Scientist: An isoleucine on one strand of the target meets side chains from each of the nanobody's CDR loops. The target is a multi-ubiquitin domain-containing protein from a Gemmatimonadota bacterium, possibly just one domain of it.

Its sequence is: MADLIFKVNGEEIYADHESLLAEEVLKLAKEKGAIPGNPEDYILQGDKGKYKGDDDRVNLEEDNLFIAIPNKPTPVA

The starting nanobody is: QVQLQESGGGLVQAGGSLRLSCAVSGSISSILRADWYRQAPGKQRELVASLNSDGSTDYADSVKGRFTITRDNAKNTVYLQMNSLKPEDTAVYYCHAFVLLSLDTYDTGEYWGQGTQVTVSS

Folding the sequences together gives this model.
Amino acid sequence: MADLIFKVNGEEIYADHESLLAEEVLKLAKEKGAIPGNPEDYILQGDKGKYKGDDDRVNLEEDNLFIAIPNKPTPVA
Amino acid sequence: QVQLQESGGGLVQAGGSLRLSCAVSGSISSILRADWYRQAPGKQRELVASLNSDGSTDYADSVKGRFTITRDNAKNTVYLQMNSLKPEDTAVYYCHAFVLLSLDTYDTGEYWGQGTQVTVSS
Repeated sequence: MADLIFKVNGEEIYADHESLLAEEVLKLAKEKGAIPGNPEDYILQGDKGKYKGDDDRVNLEEDNLFIAIPNKPTPVA
Repeated sequence: QVQLQESGGGLVQAGGSLRLSCAVSGSISSILRADWYRQAPGKQRELVASLNSDGSTDYADSVKGRFTITRDNAKNTVYLQMNSLKPEDTAVYYCHAFVLLSLDTYDTGEYWGQGTQVTVSS
């Protein structure tokens, strides 16, 4: 059932289906501790392109290695 | 092991220009985004310019049209070209980078430089 494995920022993550919104990938990455911030503040980059969370779907059979990149500057004190 | 080193700061008269450099040393695969911040005495550090992962740029209103952020991927270096400098641009300037450490592991890192002083005299 959970046979699909992908990575975000070096963390291995499991999915139970191959088609996900990019925001779902980022939420899983947050839950796994791969990103410290809100999923909406990141873009997802894979081999097939860049994915925006609320519009773009990821096919894990085509793209399973990702970098989540902050799309906003880091807040400072 | 990864370090950011700013350079290019100094003393300049109002209306002058400076180019700041932020060299990323150590083993990295690429710079994924970079930002320049500044901090004047007695003030909070503020964002000046951003180079986003898609190649787009953003600037604080106070520097738009005068400052330009660029990157040289071959040298792992980020630049801030500062033109038409004003005394209110006086601050310590810091670079910040989010980097891909390895294509094999997809590990990432986030780093700050130590800062370089820019002083603009009237």

How do they fit together?

Colleague: Structures and binding effects alike are computed from modelled interfaces, not measured. Numbering runs sequentially along each chain, without an antibody scheme. That isoleucine is I69, covered by the binder's L32, S53 and F98. CDR3 also reaches the target's N9, G10 and L65 to I67, while CDR1 and the framework hold its tail, from P70 to V76.

Scientist: What does R33S do in the binder's CDR1?

Colleague: It is predicted to impair binding severely. R33 lies against target P70 and hydrogen-bonds to its backbone. Serine is probably too short to do either, though the variant has no reliable pose to confirm that.

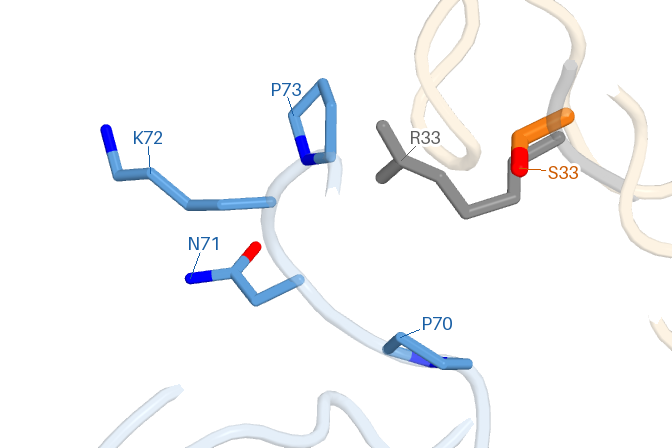
R33S near target P70 to P73, with the old side chain gray, the new one orange and target residues blue. These views use one predicted model apiece and draw its polar contacts as dashes; the discussion ignores those that don't recur across predictions.

Scientist: And Y106M, in CDR3?

Colleague: It ranks about level, so the parent stays. Methionine keeps the backbone hydrogen bond with target G10 and the packing on I67, but loses L65 and F66. The tyrosine ring seems dispensable.

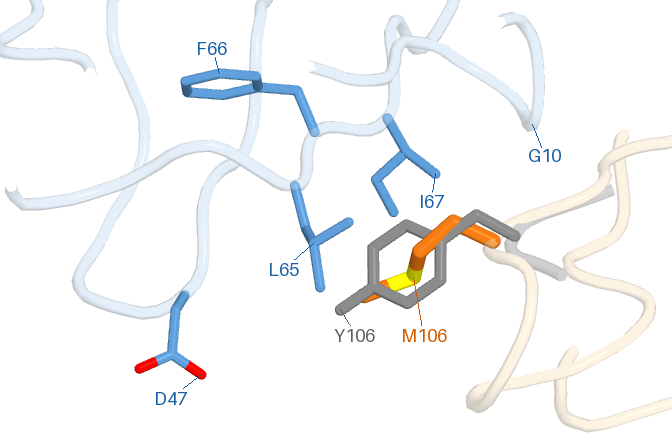
Y106M with target G10, D47 and L65 to I67.

Scientist: What about D35Y in CDR1?

Colleague: That ranks lower. D35 rests on target P73, and a bulky ring may not fit there, but the variant cannot be placed with confidence.

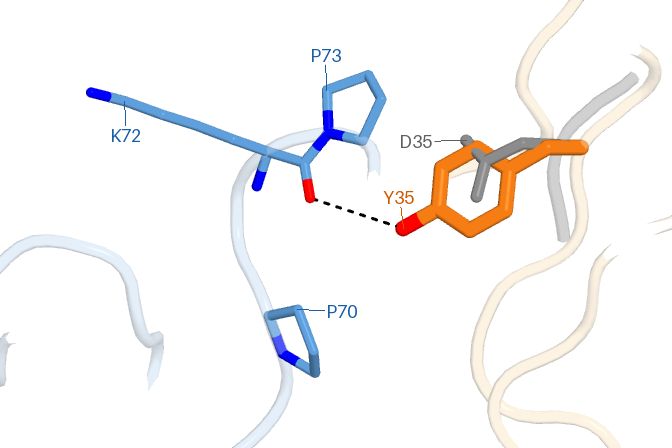
D35Y beside target P70, K72 and P73.

Scientist: How does L32Y fare in the same loop?

Colleague: It is predicted to be very damaging. Leucine makes a nonpolar contact with target I69. Tyrosine might crowd that spot, although its pose is too uncertain to tell.

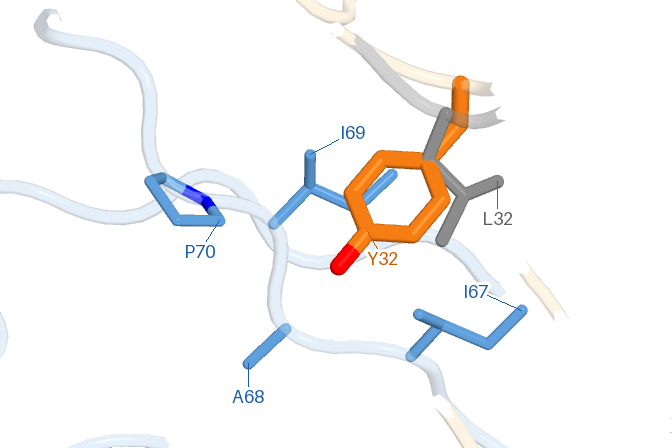
L32Y laid onto the parent's pose, with target I67 to P70.

Scientist: And D54N, in CDR2?

Colleague: It is predicted to be tolerated, with no real gain, and is not kept. Both side chains only graze target K50, which may be why removing the charge matters little.

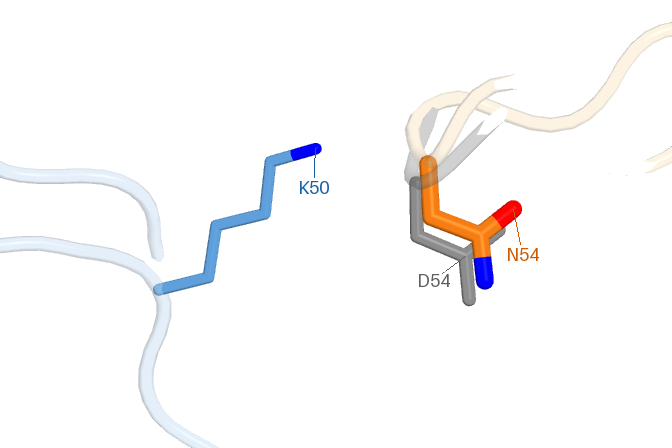
D54N near target K50.

Scientist: What happens with F98Y/Y106L in CDR3?

Colleague: The pair is predicted to impair binding. In the parent, F98 covers target I69 and P70, while Y106 bonds to G10 and lies along L65 to I67. The variant adds a hydroxyl at one nonpolar contact and removes a ring at the other. It has no dependable pose, and neither mutation can be blamed alone.

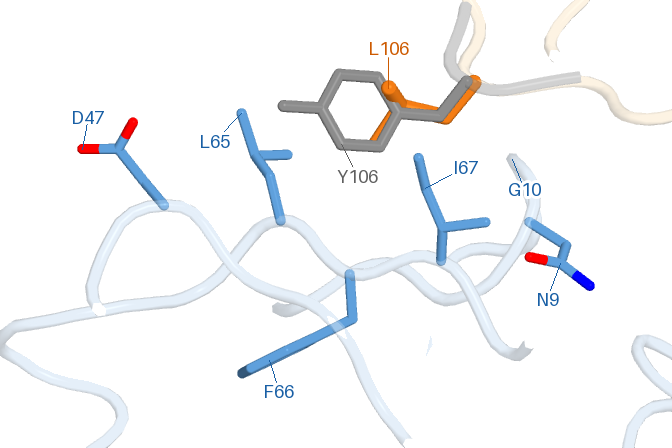
Y106L with target N9, G10, D47 and L65 to I67.

Scientist: What does R33M do?

Colleague: It ranks lower, with no trustworthy pose. Methionine is long and flexible, but cannot replace arginine's hydrogen bond to the backbone of target P70, so length alone seems insufficient.

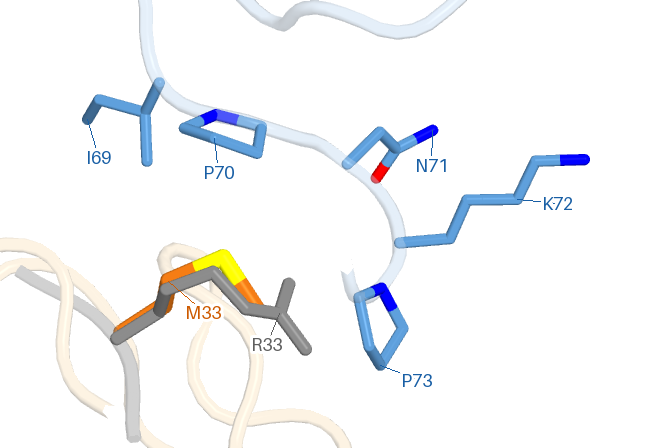
R33M alongside target I69 to P73.

Scientist: And Y106R?

Colleague: It is predicted to improve binding and becomes the parent. Arginine gives up target F66 but keeps the G10 backbone bond and the L65 and I67 packing, and adds a salt bridge to D47. The binder's R33 also picks up target K72. Since methionine makes no difference here, the gain plausibly comes from a charged tip reaching the acid beside the nonpolar patch.

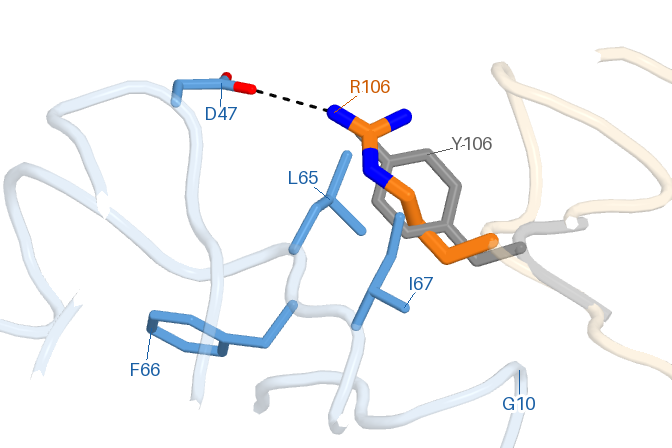
Y106R with target G10, D47 and L65 to I67.

Scientist: What about S53D in CDR2?

Colleague: It ranks higher and is carried forward with R106. Serine's backbone hydrogen bond to target K50 gives way to a salt bridge with that lysine, while contact with I69 remains. Charge pairing probably helps, even as the binder's R33 trades its bond to target P70 for packing against P73.

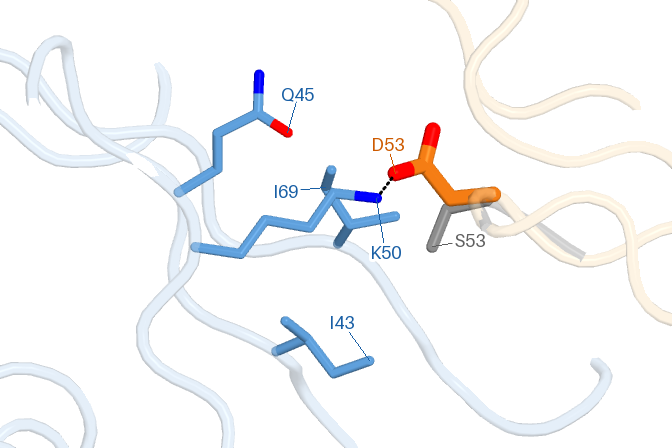
S53D among target I43, Q45, K50 and I69.

Scientist: How does L32R compare with that parent?

Colleague: It is predicted to be advantageous, so it is kept too. Arginine still lies on target I69, as leucine does, and adds a hydrogen bond to Q45. That apparently outweighs bringing a positive charge close to target K50.

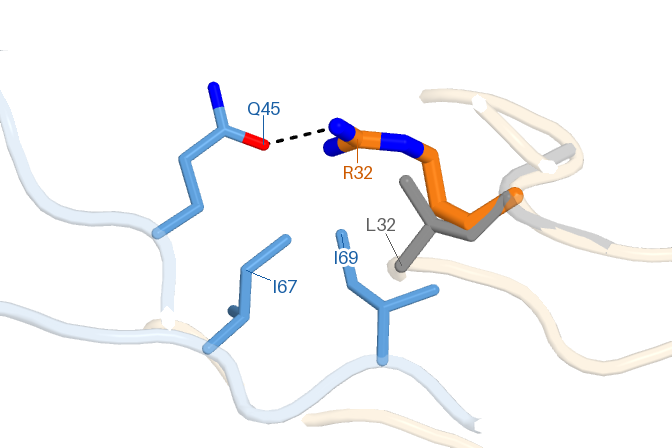
L32R with target Q45, I67 and I69.

Scientist: And R106W?

Colleague: This variant ranks lower. Tryptophan spreads over target G46, D47 and L65 to I67, and the binder's T108 gains contact with I67. However, the D47 salt bridge and G10 backbone bond both disappear, and broader packing seems not to repay them.

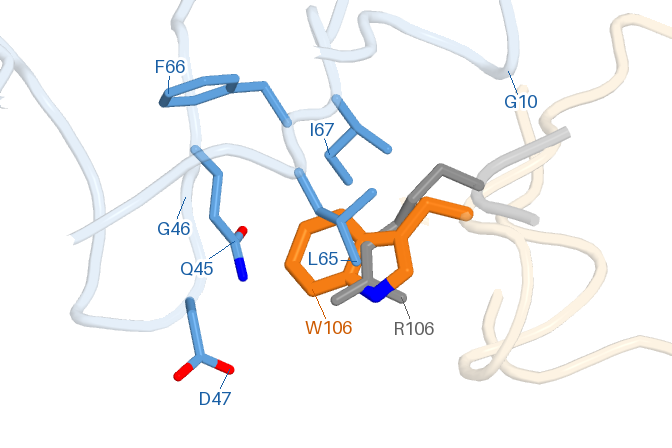
R106W with target G10, Q45 to D47 and L65 to I67.

Scientist: What comes of R32L/R106Y?

Colleague: It ranks far lower. Restoring both starting residues preserves the nonpolar packing and the bond with target G10, but removes the Q45 hydrogen bond and D47 salt bridge. That supports the value of the arginine tips, without showing each one's share.

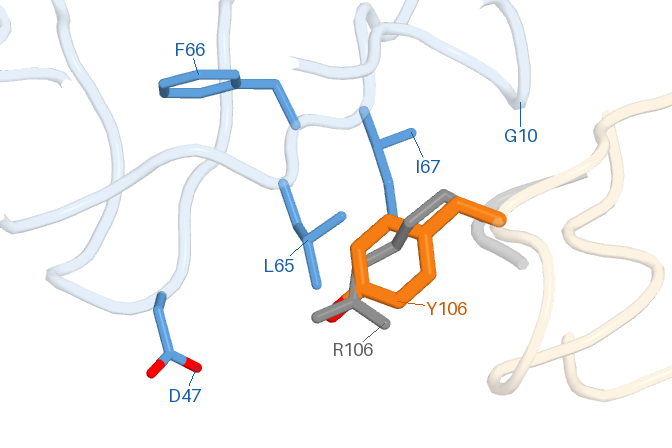
R106Y beside target G10, D47 and L65 to I67.

Scientist: What about T108N in CDR3?

Colleague: It is predicted to be highly damaging. Threonine rests against target N9, whereas asparagine hydrogen-bonds to it and touches I67. Meanwhile, the binder's R106 loses its backbone bond with target G10. The new local bond may come at the cost of how the loop sits.

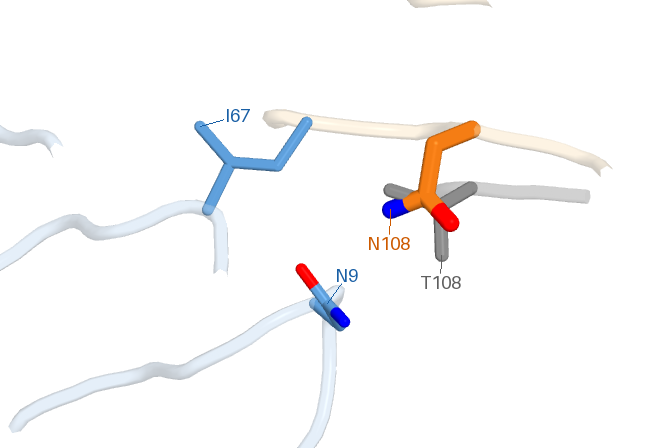
T108N with target N9 and I67.

Scientist: And R32I?

Colleague: That is predicted to impair binding sharply. Isoleucine keeps contact with target I69 but cannot bond to Q45. The binder's F98 also leaves I69, and its R33 swaps P73 packing for a bond to P70. A purely nonpolar residue seems to do only part of arginine's job, and branching near the backbone may disturb its neighbours.

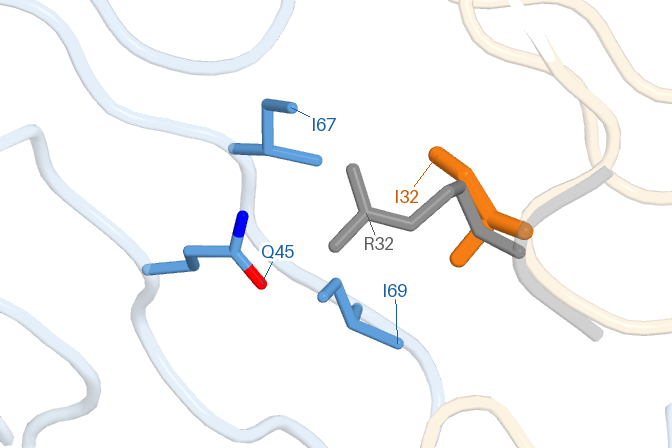
R32I near target Q45, I67 and I69.

Scientist: What does R106Q do?

Colleague: It ranks below the parent. Glutamine retains the backbone bond with target G10 and the packing on L65 and I67, losing only the salt bridge to D47. That points to the positive charge as arginine's advantage here.

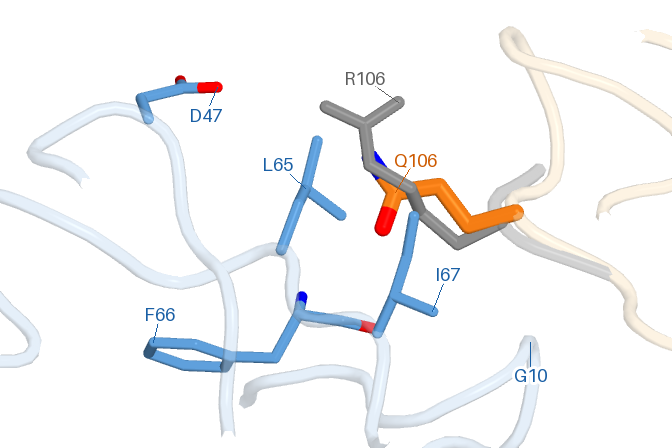
R106Q with target G10, D47 and L65 to I67.

Scientist: How does R33Y do?

Colleague: It ranks much lower. Tyrosine touches target P70, K72 and P73 just as arginine does in this parent, though the binder's H96 loses a hydrogen bond to target T74. The contacts do not fully explain so large a drop.

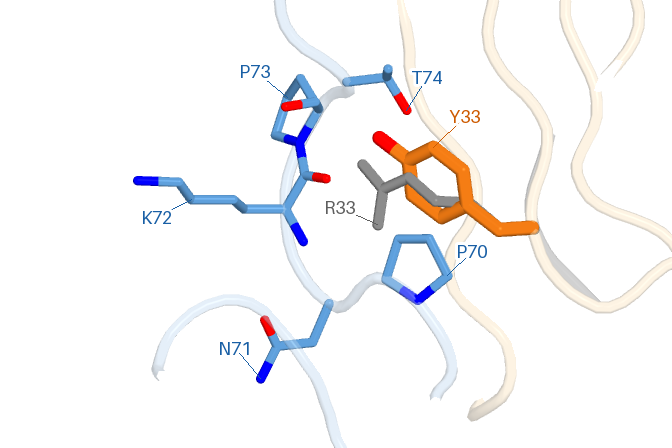
R33Y alongside target P70 to T74.

Scientist: And R33Q?

Colleague: It too is predicted to be severely damaging. Glutamine loses target K72 and only brushes P70 and P73. The binder's Y37 and H96 lose their bonds to target T74, and its R45 leaves V76. This suggests that R33 helps seat the whole tail.

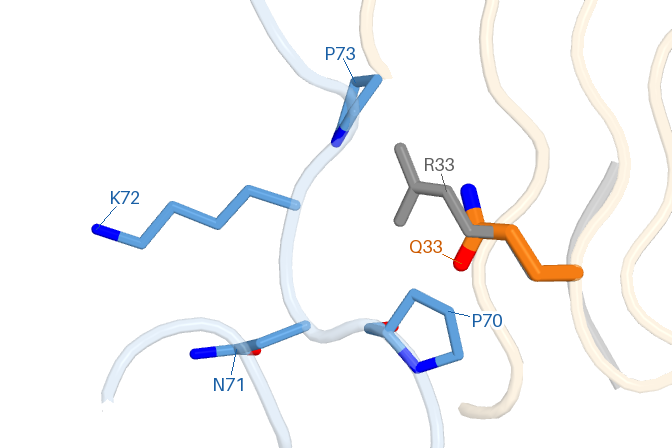
R33Q with target P70 to P73.

Scientist: What happens with D53F/T108V?

Colleague: Together they are predicted to improve binding, and the variant becomes the parent. F53 gives up the salt bridge but packs among target I43, Q45, K50, I67, I69 and N71, with its backbone bonding to N71. V108 keeps target N9 and adds I67 and I69. Along the tail, the binder's R33 exchanges packing on P70 and K72 for bonds to their backbones, and its Y37 moves from V76 to A77. Better burial of the nonpolar strand face is a likely reason, but neither mutation is tested alone.

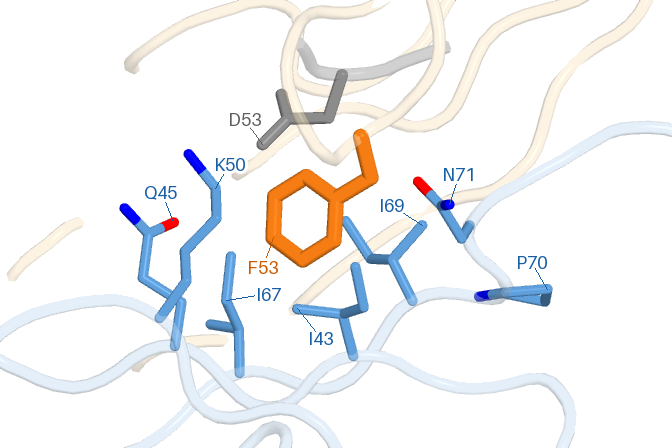
D53F among target I43, Q45, K50, I67 and I69 to N71.

Scientist: What about R33L?

Colleague: It ranks far lower. The pose shifts, and leucine lands on target I67, giving up arginine's packing on I69 and P73 and its bonds to the P70 and K72 backbones. The binder's R32 and D54 find salt bridges with target D47 and K50, respectively, and its N52 reaches I69. But R32 leaves I69, and the binder's D35 and Y37 let go of target P73 and T74. The new contacts apparently cannot make up for the lost hold on the tail.

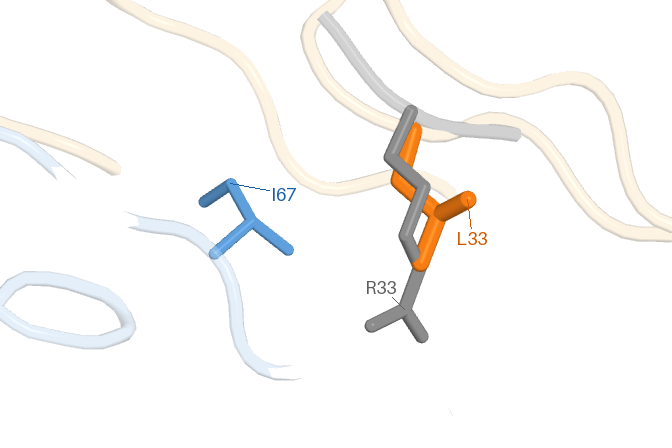
R33L beside target I67, with the parent laid onto the new pose.

Scientist: Which design comes out best overall?

Colleague: The one carrying L32R/S53F/Y106R/T108V. It ranks far higher than the starting nanobody, and its interface is predicted with confidence.

Its sequence is: QVQLQESGGGLVQAGGSLRLSCAVSGSISSIRRADWYRQAPGKQRELVASLNFDGSTDYADSVKGRFTITRDNAKNTVYLQMNSLKPEDTAVYYCHAFVLLSLDTRDVGEYWGQGTQVTVSS

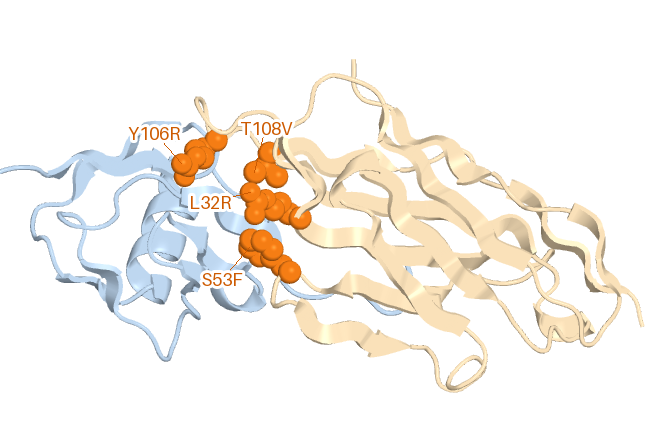
The final complex, with the target pale blue, the binder pale orange and the side chains that differ from the start as orange spheres.

Scientist: So what does this target want from a binder?

Colleague: The predictions favor covering the target's nonpolar I67 and I69 while pairing with the polar groups around them. Arginine does both at binder position 32, where it reaches target Q45, and at 106, where it reaches target D47 and keeps a backbone bond with G10. Phenylalanine at 53 and valine at 108 are favored as a pair, joining the binder's F98 on that nonpolar face. Along the target's tail, binder position 33 needs its arginine, as every replacement tried ranks lower, and the binder's D35 and framework Y37 and L47 continue the contact.

The predictions argue against tyrosine at 32 or 35, a purely nonpolar side chain at 32, an uncharged one at 106 and asparagine at 108. Extra contacts seem a poor trade when they cost the backbone bond with target G10 or the hold on the tail.